Scientist: The target is an ANTAR domain-containing protein from Streptomyces: MFDAHLTERGGDGCRTGEALVRELEEEIKELRSALTANAPVDQAIGVILAVAQTTAADAWDDLREMSMRTGVRLGALAEQVVEWGRTGLLSDDIRAELERRLTVRSTEHRARRQPTRGIPPR

The starting nanobody, numbered sequentially along its chain, is: QVQLVESGGGLVQAGGSLTLSCVASGRTSSIGAMGWFRQAPGKEREFVAAILLSGGNTNYADSVKGRFTISRDDAKNTVYLQMNSLKPEETAVYYCAADSLLVLTRSPKFYDYWGQGTQVTVSS

The predicted pose of the binder on its target:
């Protein structure tokens, strides 16, 4: 969510209305640009959420850690994760890191109705 | 945990067709993708085709595109490889493999489960 701020009060005339419309159009354009720049990361978080059945914060950490460990920039990694969701295709090194993250999380989640020791998660 | 059993191999003349089948049993709910690999004598195992078990996306080796078709029957836990216009170079043992993730990977190292293989011989 971006910091959009209205700089004018209501009650303006027609000429001021045209200036306000132009200003709002510029703000909409800026907001749309920011949303576009962040969309792949948000979409990739959603893919990881669904696969790992975890929180958005954990999914973001997974994506960030995958980026650091593979050396792929976060935005480019996010685009690959989204593409994987569409096509099933994923590079071997990112696939290996994804599997590592899913394995760690699966191990931390206890299987339903299995006799295991430890503190139940909340 | 997962067992894979191939069938449908045999002898066929060049230009002919065969359909291979692979039946999965055991913990099949843990499988995300299945595929076919082949290994000719003295050569490394090579990727042929793979299919996601959700959504149905496929991936083919360039050498078989347009001639081979991978498909699945979810009710039977079976994946098929329809091979048309077979060439003598495609004589090999064909292996079924299964991957726990929904990834169309070409690298055999990521497949956790393997069948025993079925011989396909294409005569000149």
């Amino acid at each position: 969510m971006f910091d959009a701020h209205l700089t004018e009060r209501g009650g303006d005339g027609c000429r001021t209305g045209e200036a306000l419309v132009r200003e709002l159009e510029e703000e909409i354009k800026e907001l749309r640009s920011a949303l576009t720049a962040n969309a792949p990361v948000d979409q990739a978080i959603g893919v990881i959420l669904a696969v790992a059945q975890t929180t958005a914060a954990d999914a973001w950490d997974d994506l960030r850690e995958m980026s650091m460990r593979t050396g792929v920039r976060l935005g480019a990694l996010a685009e690959q994760v989204v593409e994987w969701g569409r096509t099933g295709l994923l590079s071997d090194d990112i696939r290996a890191e994804l599997e590592r993250r899913l394995t760690v999380r699966s191990t931390e989640h206890r299987a339903r109705r299995q006799p295991t020791r430890g503190i139940p998660p909340r | 945990q997962v067992q894979l059993v191939e069938s449908g191999g045999g002898l066929v003349q060049a230009g002919g067709s065969l359909t291979l089948s692979c039946v999965a049993s055991g913990r099949t709910s843990s499988i995300g993708a299945m595929g076919w690999f082949r290994q000719a004598p003295g050569k490394e195992r090579e990727f042929v085709a793979a299919i996601l078990l959700s959504g149905g996306n496929t991936n083919y080796a360039d050498s078989v595109k347009g001639r081979f078709t991978i498909s699945r029957d979810d009710a039977k836990n079976t994946v098929y490889l329809q091979m048309n216009s077979l060439k003598p170079e495609e004589t090999a043992v064909y292996y079924c493999a299964a991957d726990s993730l929904l990834v169309l990977t070409r690298s055999p190292k990521f497949y956790d489960y393997w069948g025993q293989g079925t011989q396909v011989t294409v005569s000149s």

Colleague: All the structures and outcomes here are computed at the binding interface, not measured.

Scientist: The first trial changes the binder's arginine 106 to threonine, in CDR3. What happens?

Colleague: Arg106 has no lasting contact with the target. The replacement is favored by the calculation and becomes the running best. Thr106 makes no steady contact either, so the contacts don't explain the gain.

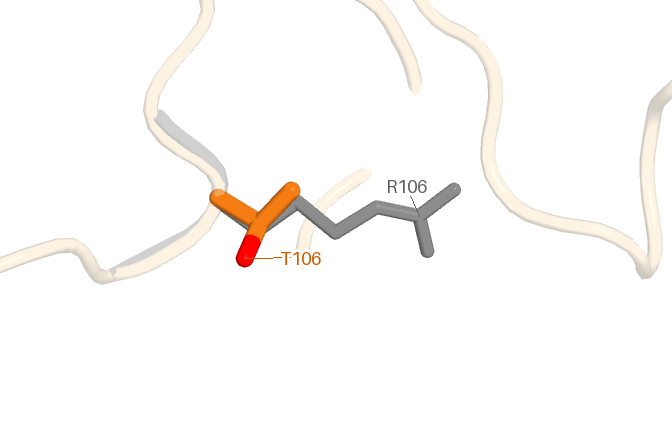
Arginine 106 to threonine, with the old side chain gray and the new one orange; target residues, blue in close-ups, are too distant to appear. Dashes in these pictures mark polar contacts in a single prediction; a bond that most other predictions lack is treated as absent in the text.

Scientist: What about leucine 102 to proline, also in CDR3?

Colleague: The binder's Leu102 makes a backbone hydrogen bond to the target's Trp84. Predicted affinity is higher with proline, so it is carried forward. Pro102 keeps that bond and also rests against the target's Val51 and Trp84. Its ring probably suits this nonpolar patch, and may stiffen the loop.

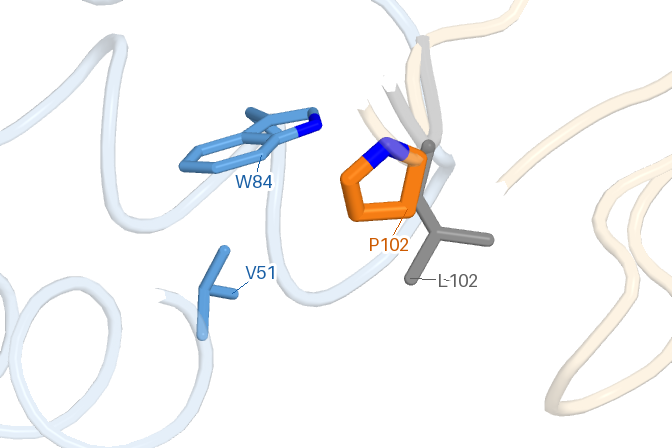
Leucine 102 to proline, with the target's Val51 and Trp84.

Scientist: Next come methionine 34 to valine in CDR1, with threonine 105 to serine and serine 107 to asparagine in CDR3.

Colleague: Met34 has no steady target contact, Thr105 grazes the target's Asp92, and Ser107 hydrogen bonds to that aspartate. The predicted effect is positive, and all three join the running best. Val34 still makes no steady contact, Ser105 now brushes the target's Arg95, and Asn107 retains the bond to Asp92. An amide may suit that carboxylate, but no single replacement can take the credit.

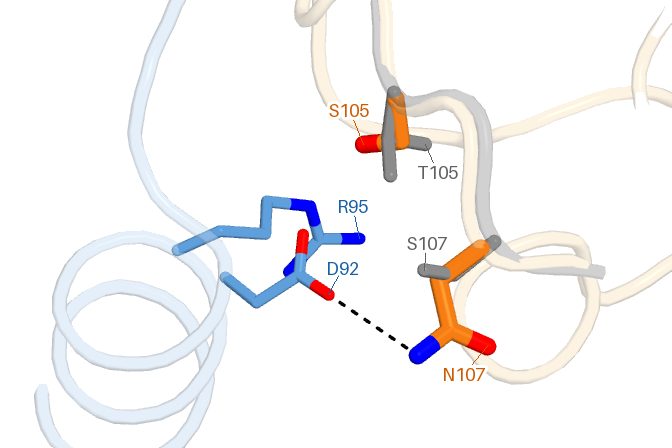
Serine 107 to asparagine and threonine 105 to serine, with the target's Asp92 and Arg95.

Scientist: How does leucine 101 to tyrosine fare in CDR3?

Colleague: Leu101 lies against the target's helical Arg95, Leu98 and Glu99. Tyrosine is inferior by the score, so leucine stays. The ring keeps Arg95 and Glu99 but trades Leu98 for the target's Leu102. The binder's Phe110 also loses a backbone hydrogen bond to Arg95, while its Asp112 no longer sits near the like-charged Glu99. The larger ring seems to fit less well and unsettle the loop.

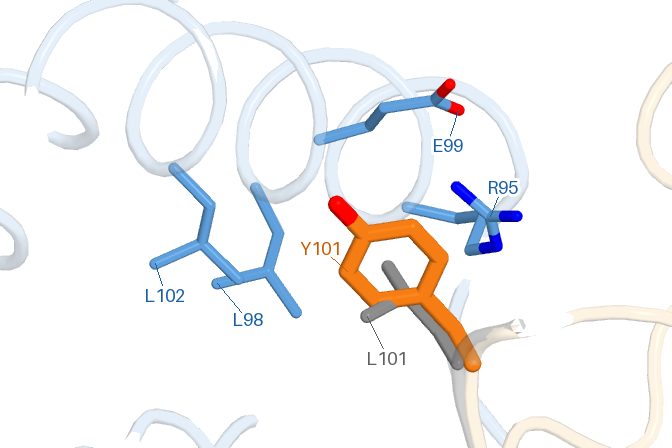
Leucine 101 to tyrosine, with the target's Arg95, Leu98, Glu99 and Leu102.

Scientist: And aspartate 99 to tyrosine, in the same loop?

Colleague: The binder's Asp99 forms a salt bridge with the target's Arg95. Predicted affinity is far lower, and the aspartate is kept. The variant has no reliable binding pose, so its contacts can't be read. Swapping a small negative group for a bulky neutral ring likely removes an important anchor.

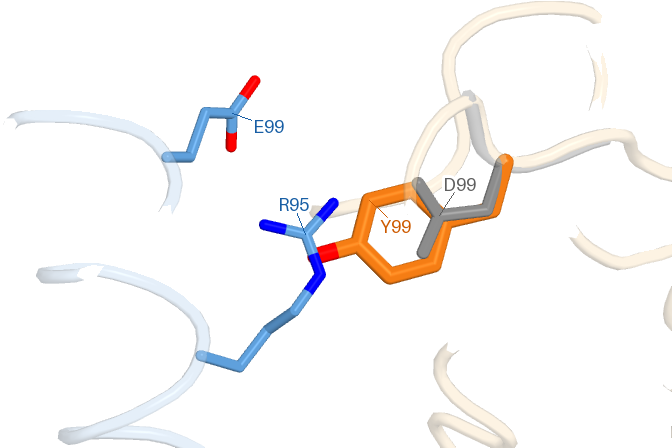
Aspartate 99 to tyrosine, overlaid on the earlier design's pose, with the target's Arg95 and Glu99.

Scientist: Suppose we change leucine 101 to threonine, where the leucine touches the target's Arg95, Leu98 and Glu99.

Colleague: The calculation strongly disfavors it, leaving the running best unchanged. Thr101 reaches only Arg95, and the neighboring Pro102 stops packing against the target's Trp84. Threonine is probably too short and polar to fill leucine's place. Like tyrosine, it misses Leu98.

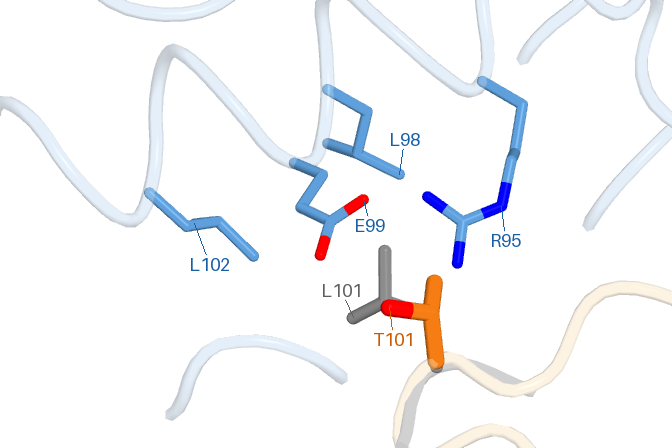
Leucine 101 to threonine, with the target's Arg95, Leu98, Glu99 and Leu102.

Scientist: What does serine 105 to arginine do?

Colleague: Ser105 only skims the target's Arg95. The predicted effect is strongly negative, so serine remains. No dependable pose emerges. A long, positive side chain might crowd or repel Arg95, though that is only an inference.

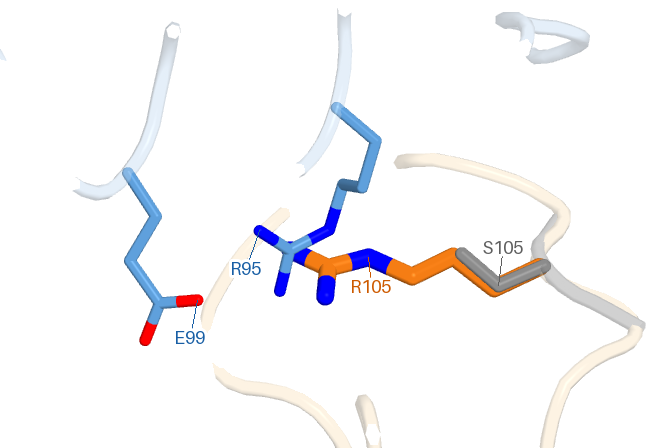
Serine 105 to arginine, overlaid on the earlier design's pose, with the target's Arg95 and Glu99.

Scientist: This trial combines leucine 101 to arginine, proline 102 to leucine and valine 103 to alanine.

Colleague: Leu101 covers the target's Arg95, Leu98 and Glu99. Pro102 meets its Val51 and Trp84, with a backbone bond to the latter, and Val103 nestles against its Trp84, Leu90 and Arg95. The combination is far inferior by the score and is dropped. The model cannot place it with confidence. It undoes the proline gain, shrinks a nonpolar side chain and adds positive charge near Arg95. Any of these could contribute.

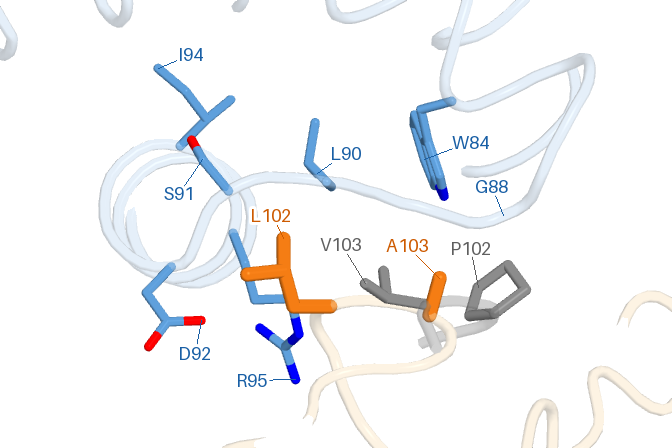
Proline 102 to leucine and valine 103 to alanine, overlaid on the earlier design's pose, with target residues including Trp84, Leu90 and Arg95.

Scientist: How about phenylalanine 110 to tyrosine, further along CDR3?

Colleague: Phe110 sits against the target's Asp92, Arg95 and Ala96, with a backbone hydrogen bond to Arg95. Predicted affinity is lower, and phenylalanine stays. Tyr110 keeps the Asp92 and Arg95 contacts and adds a hydrogen bond to Asp92's backbone, but leaves Ala96. The binder's Ser105 gains a hydrogen bond to Arg95, while its Val103 stops packing there. The added polar bonds apparently don't repay the lost packing.

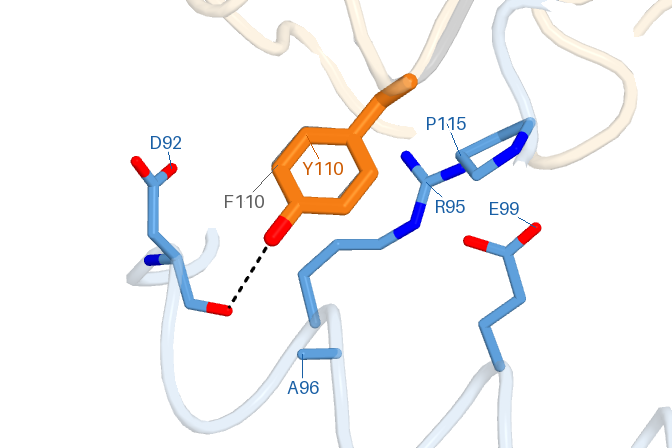
Phenylalanine 110 to tyrosine, with the old binder overlaid on the new pose, near target residues including Asp92, Arg95 and Ala96.

Scientist: What if we change leucine 101 to glutamate, beside the target's Arg95, Leu98 and Glu99?

Colleague: That is heavily disfavored by the calculation, so leucine is retained. The pose shifts, and Glu101 touches only Arg95. The binder's Ser105 gains a hydrogen bond to that arginine, but Phe110 loses its backbone bond there and Pro102 loses its packing on Trp84. Glu99 may repel the new charge. More generally, tyrosine, threonine and glutamate all lose Leu98, suggesting that leucine's nonpolar shape matters.

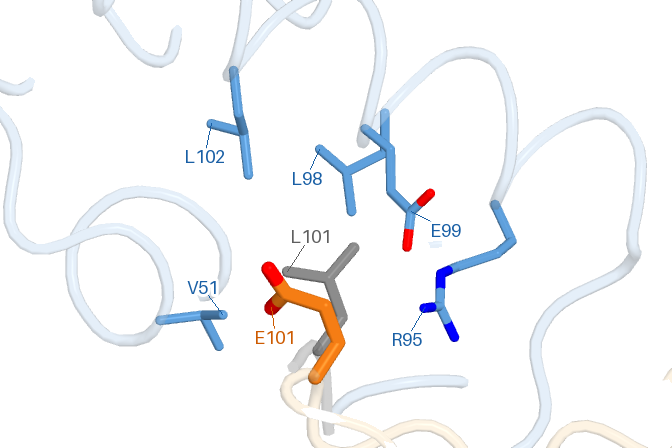
Leucine 101 to glutamate, with the target's Val51, Arg95, Leu98, Glu99 and Leu102.

Scientist: Now take leucine 52 to isoleucine in CDR2, with leucine 101 to tyrosine and leucine 104 to tyrosine in CDR3.

Colleague: Leu52 lightly touches the target's Gly88, and Leu101 has its contacts with Arg95, Leu98 and Glu99. Leu104 lies on the target's loop at Gly88 and Leu89, bonding backbone to backbone with Gly88. Predicted affinity falls sharply, and none is kept. There is no trustworthy pose. Tyr101 alone costs less, so the other replacements probably add to the damage, but their shares are unknown.

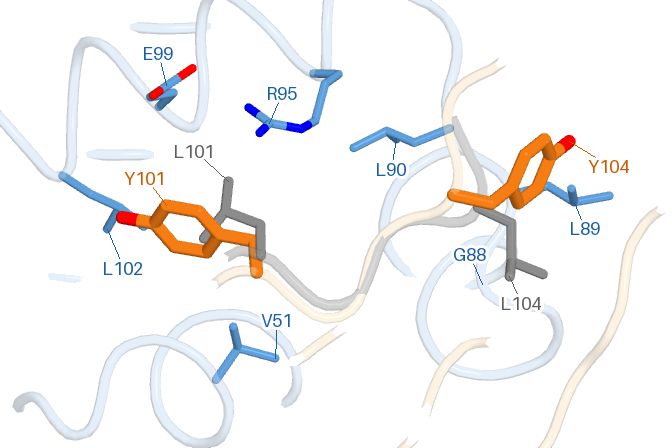
Leucine 101 to tyrosine and leucine 104 to tyrosine, overlaid on the earlier design's pose, with target residues including Gly88, Leu89 and Arg95.

Scientist: What comes of asparagine 57 to glutamine, in CDR2?

Colleague: Asn57 hydrogen bonds to the backbone of the target's Arg86 and Thr87, and leans on Thr87. The predicted effect is about neutral, so the running best keeps asparagine. Gln57 preserves the Arg86 bond and the Thr87 packing, but not the Thr87 bond. This spot seems to tolerate a longer amide.

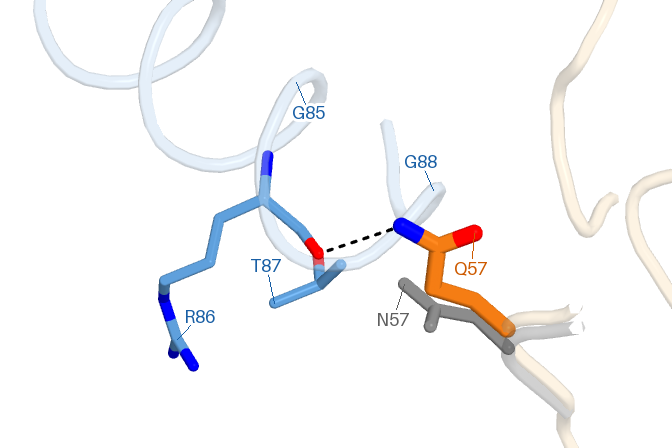
Asparagine 57 to glutamine, with the target's Gly85, Arg86, Thr87 and Gly88.

Scientist: And asparagine 107 to tyrosine?

Colleague: Asn107 hydrogen bonds to the target's Asp92. By the score, tyrosine is far inferior and is not adopted. It rests against Asp92 without the bond. Serine and asparagine both make that bond, so a compact donor probably suits the carboxylate better than a bulky ring.

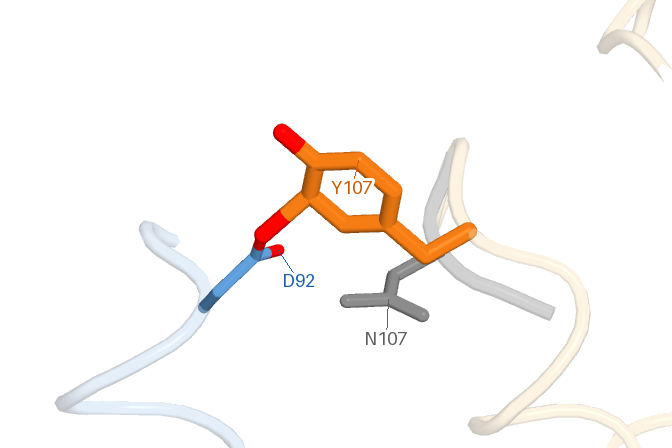
Asparagine 107 to tyrosine, with the target's Asp92.

Scientist: Another trial joins asparagine 59 to glycine in CDR2 with serine 105 to asparagine and aspartate 112 to asparagine in CDR3.

Colleague: Asn59 rests on the target's Leu89, Ser105 brushes its Arg95, and Asp112 lies near its like-charged Glu99. Together they have a strongly negative predicted effect and are set aside. Gly59 has no steady contact, while Asn105 and Asn112 just graze Arg95 and Glu99, respectively. Losing the Leu89 contact may outweigh any relief of repulsion, but the replacements aren't separated.

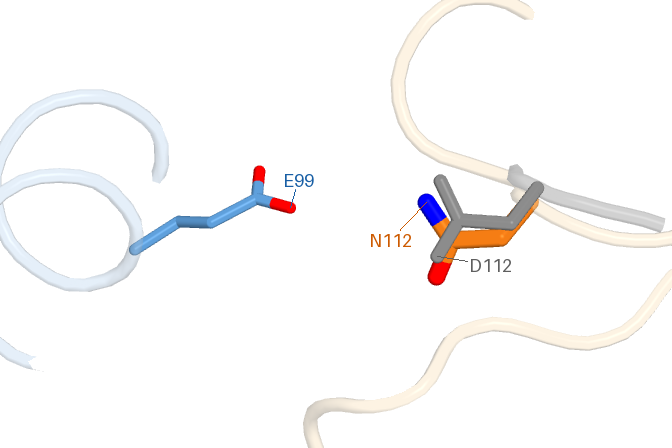
Aspartate 112 to asparagine, with the target's Glu99.

Scientist: What about asparagine 57 to phenylalanine, leucine 104 to tyrosine and aspartate 112 to leucine together?

Colleague: Asn57 bonds to the target's backbone at Arg86 and Thr87, Leu104 holds its Gly88 and Leu89, and Asp112 neighbors its Glu99. Predicted affinity is much lower, so the running best stands. No convincing pose is found. Phenylalanine cannot make the amide's hydrogen bonds, and Tyr104 may crowd the target's loop, but neither is tested alone.

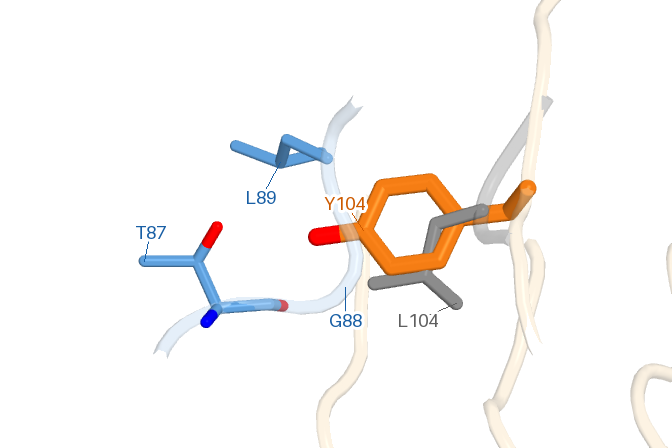
Leucine 104 to tyrosine, overlaid on the earlier design's pose, with the target's Thr87, Gly88 and Leu89.

Scientist: Which design is best overall?

Colleague: The one from the third trial, carrying Val34, Pro102, Ser105, Thr106 and Asn107. It is far superior to the start by the score, and its interface is predicted with confidence. Its sequence is: QVQLVESGGGLVQAGGSLTLSCVASGRTSSIGAVGWFRQAPGKEREFVAAILLSGGNTNYADSVKGRFTISRDDAKNTVYLQMNSLKPEETAVYYCAADSLPVLSTNPKFYDYWGQGTQVTVSS

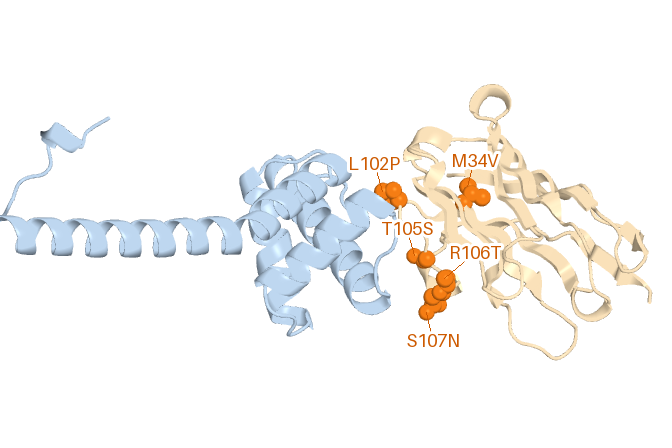
The final complex, with the target pale blue, the binder pale orange and side chains that differ from the start as orange spheres.

Scientist: So what does this target want from a binder?

Colleague: The predictions favor a closely fitted CDR3 around the target's Trp84 and Arg95. On the binder, that means a negative charge at 99 for Arg95, leucine at 101 to reach Leu98, and proline at 102 against Val51 and Trp84. They also favor a compact hydrogen bond donor at 107 for Asp92, and phenylalanine at 110 against Ala96.

The binder's Val103, Leu104 and Asn59 supply further packing, though they are only changed in combinations. Either asparagine or glutamine serves at 57 to bond with the target's backbone.

The predictions argue against tyrosine at binder positions 99, 101, 107 and 110, short polar or acidic side chains at 101, and arginine at 105. Extra hydrogen bonds appear not to help when they come at the expense of nonpolar packing.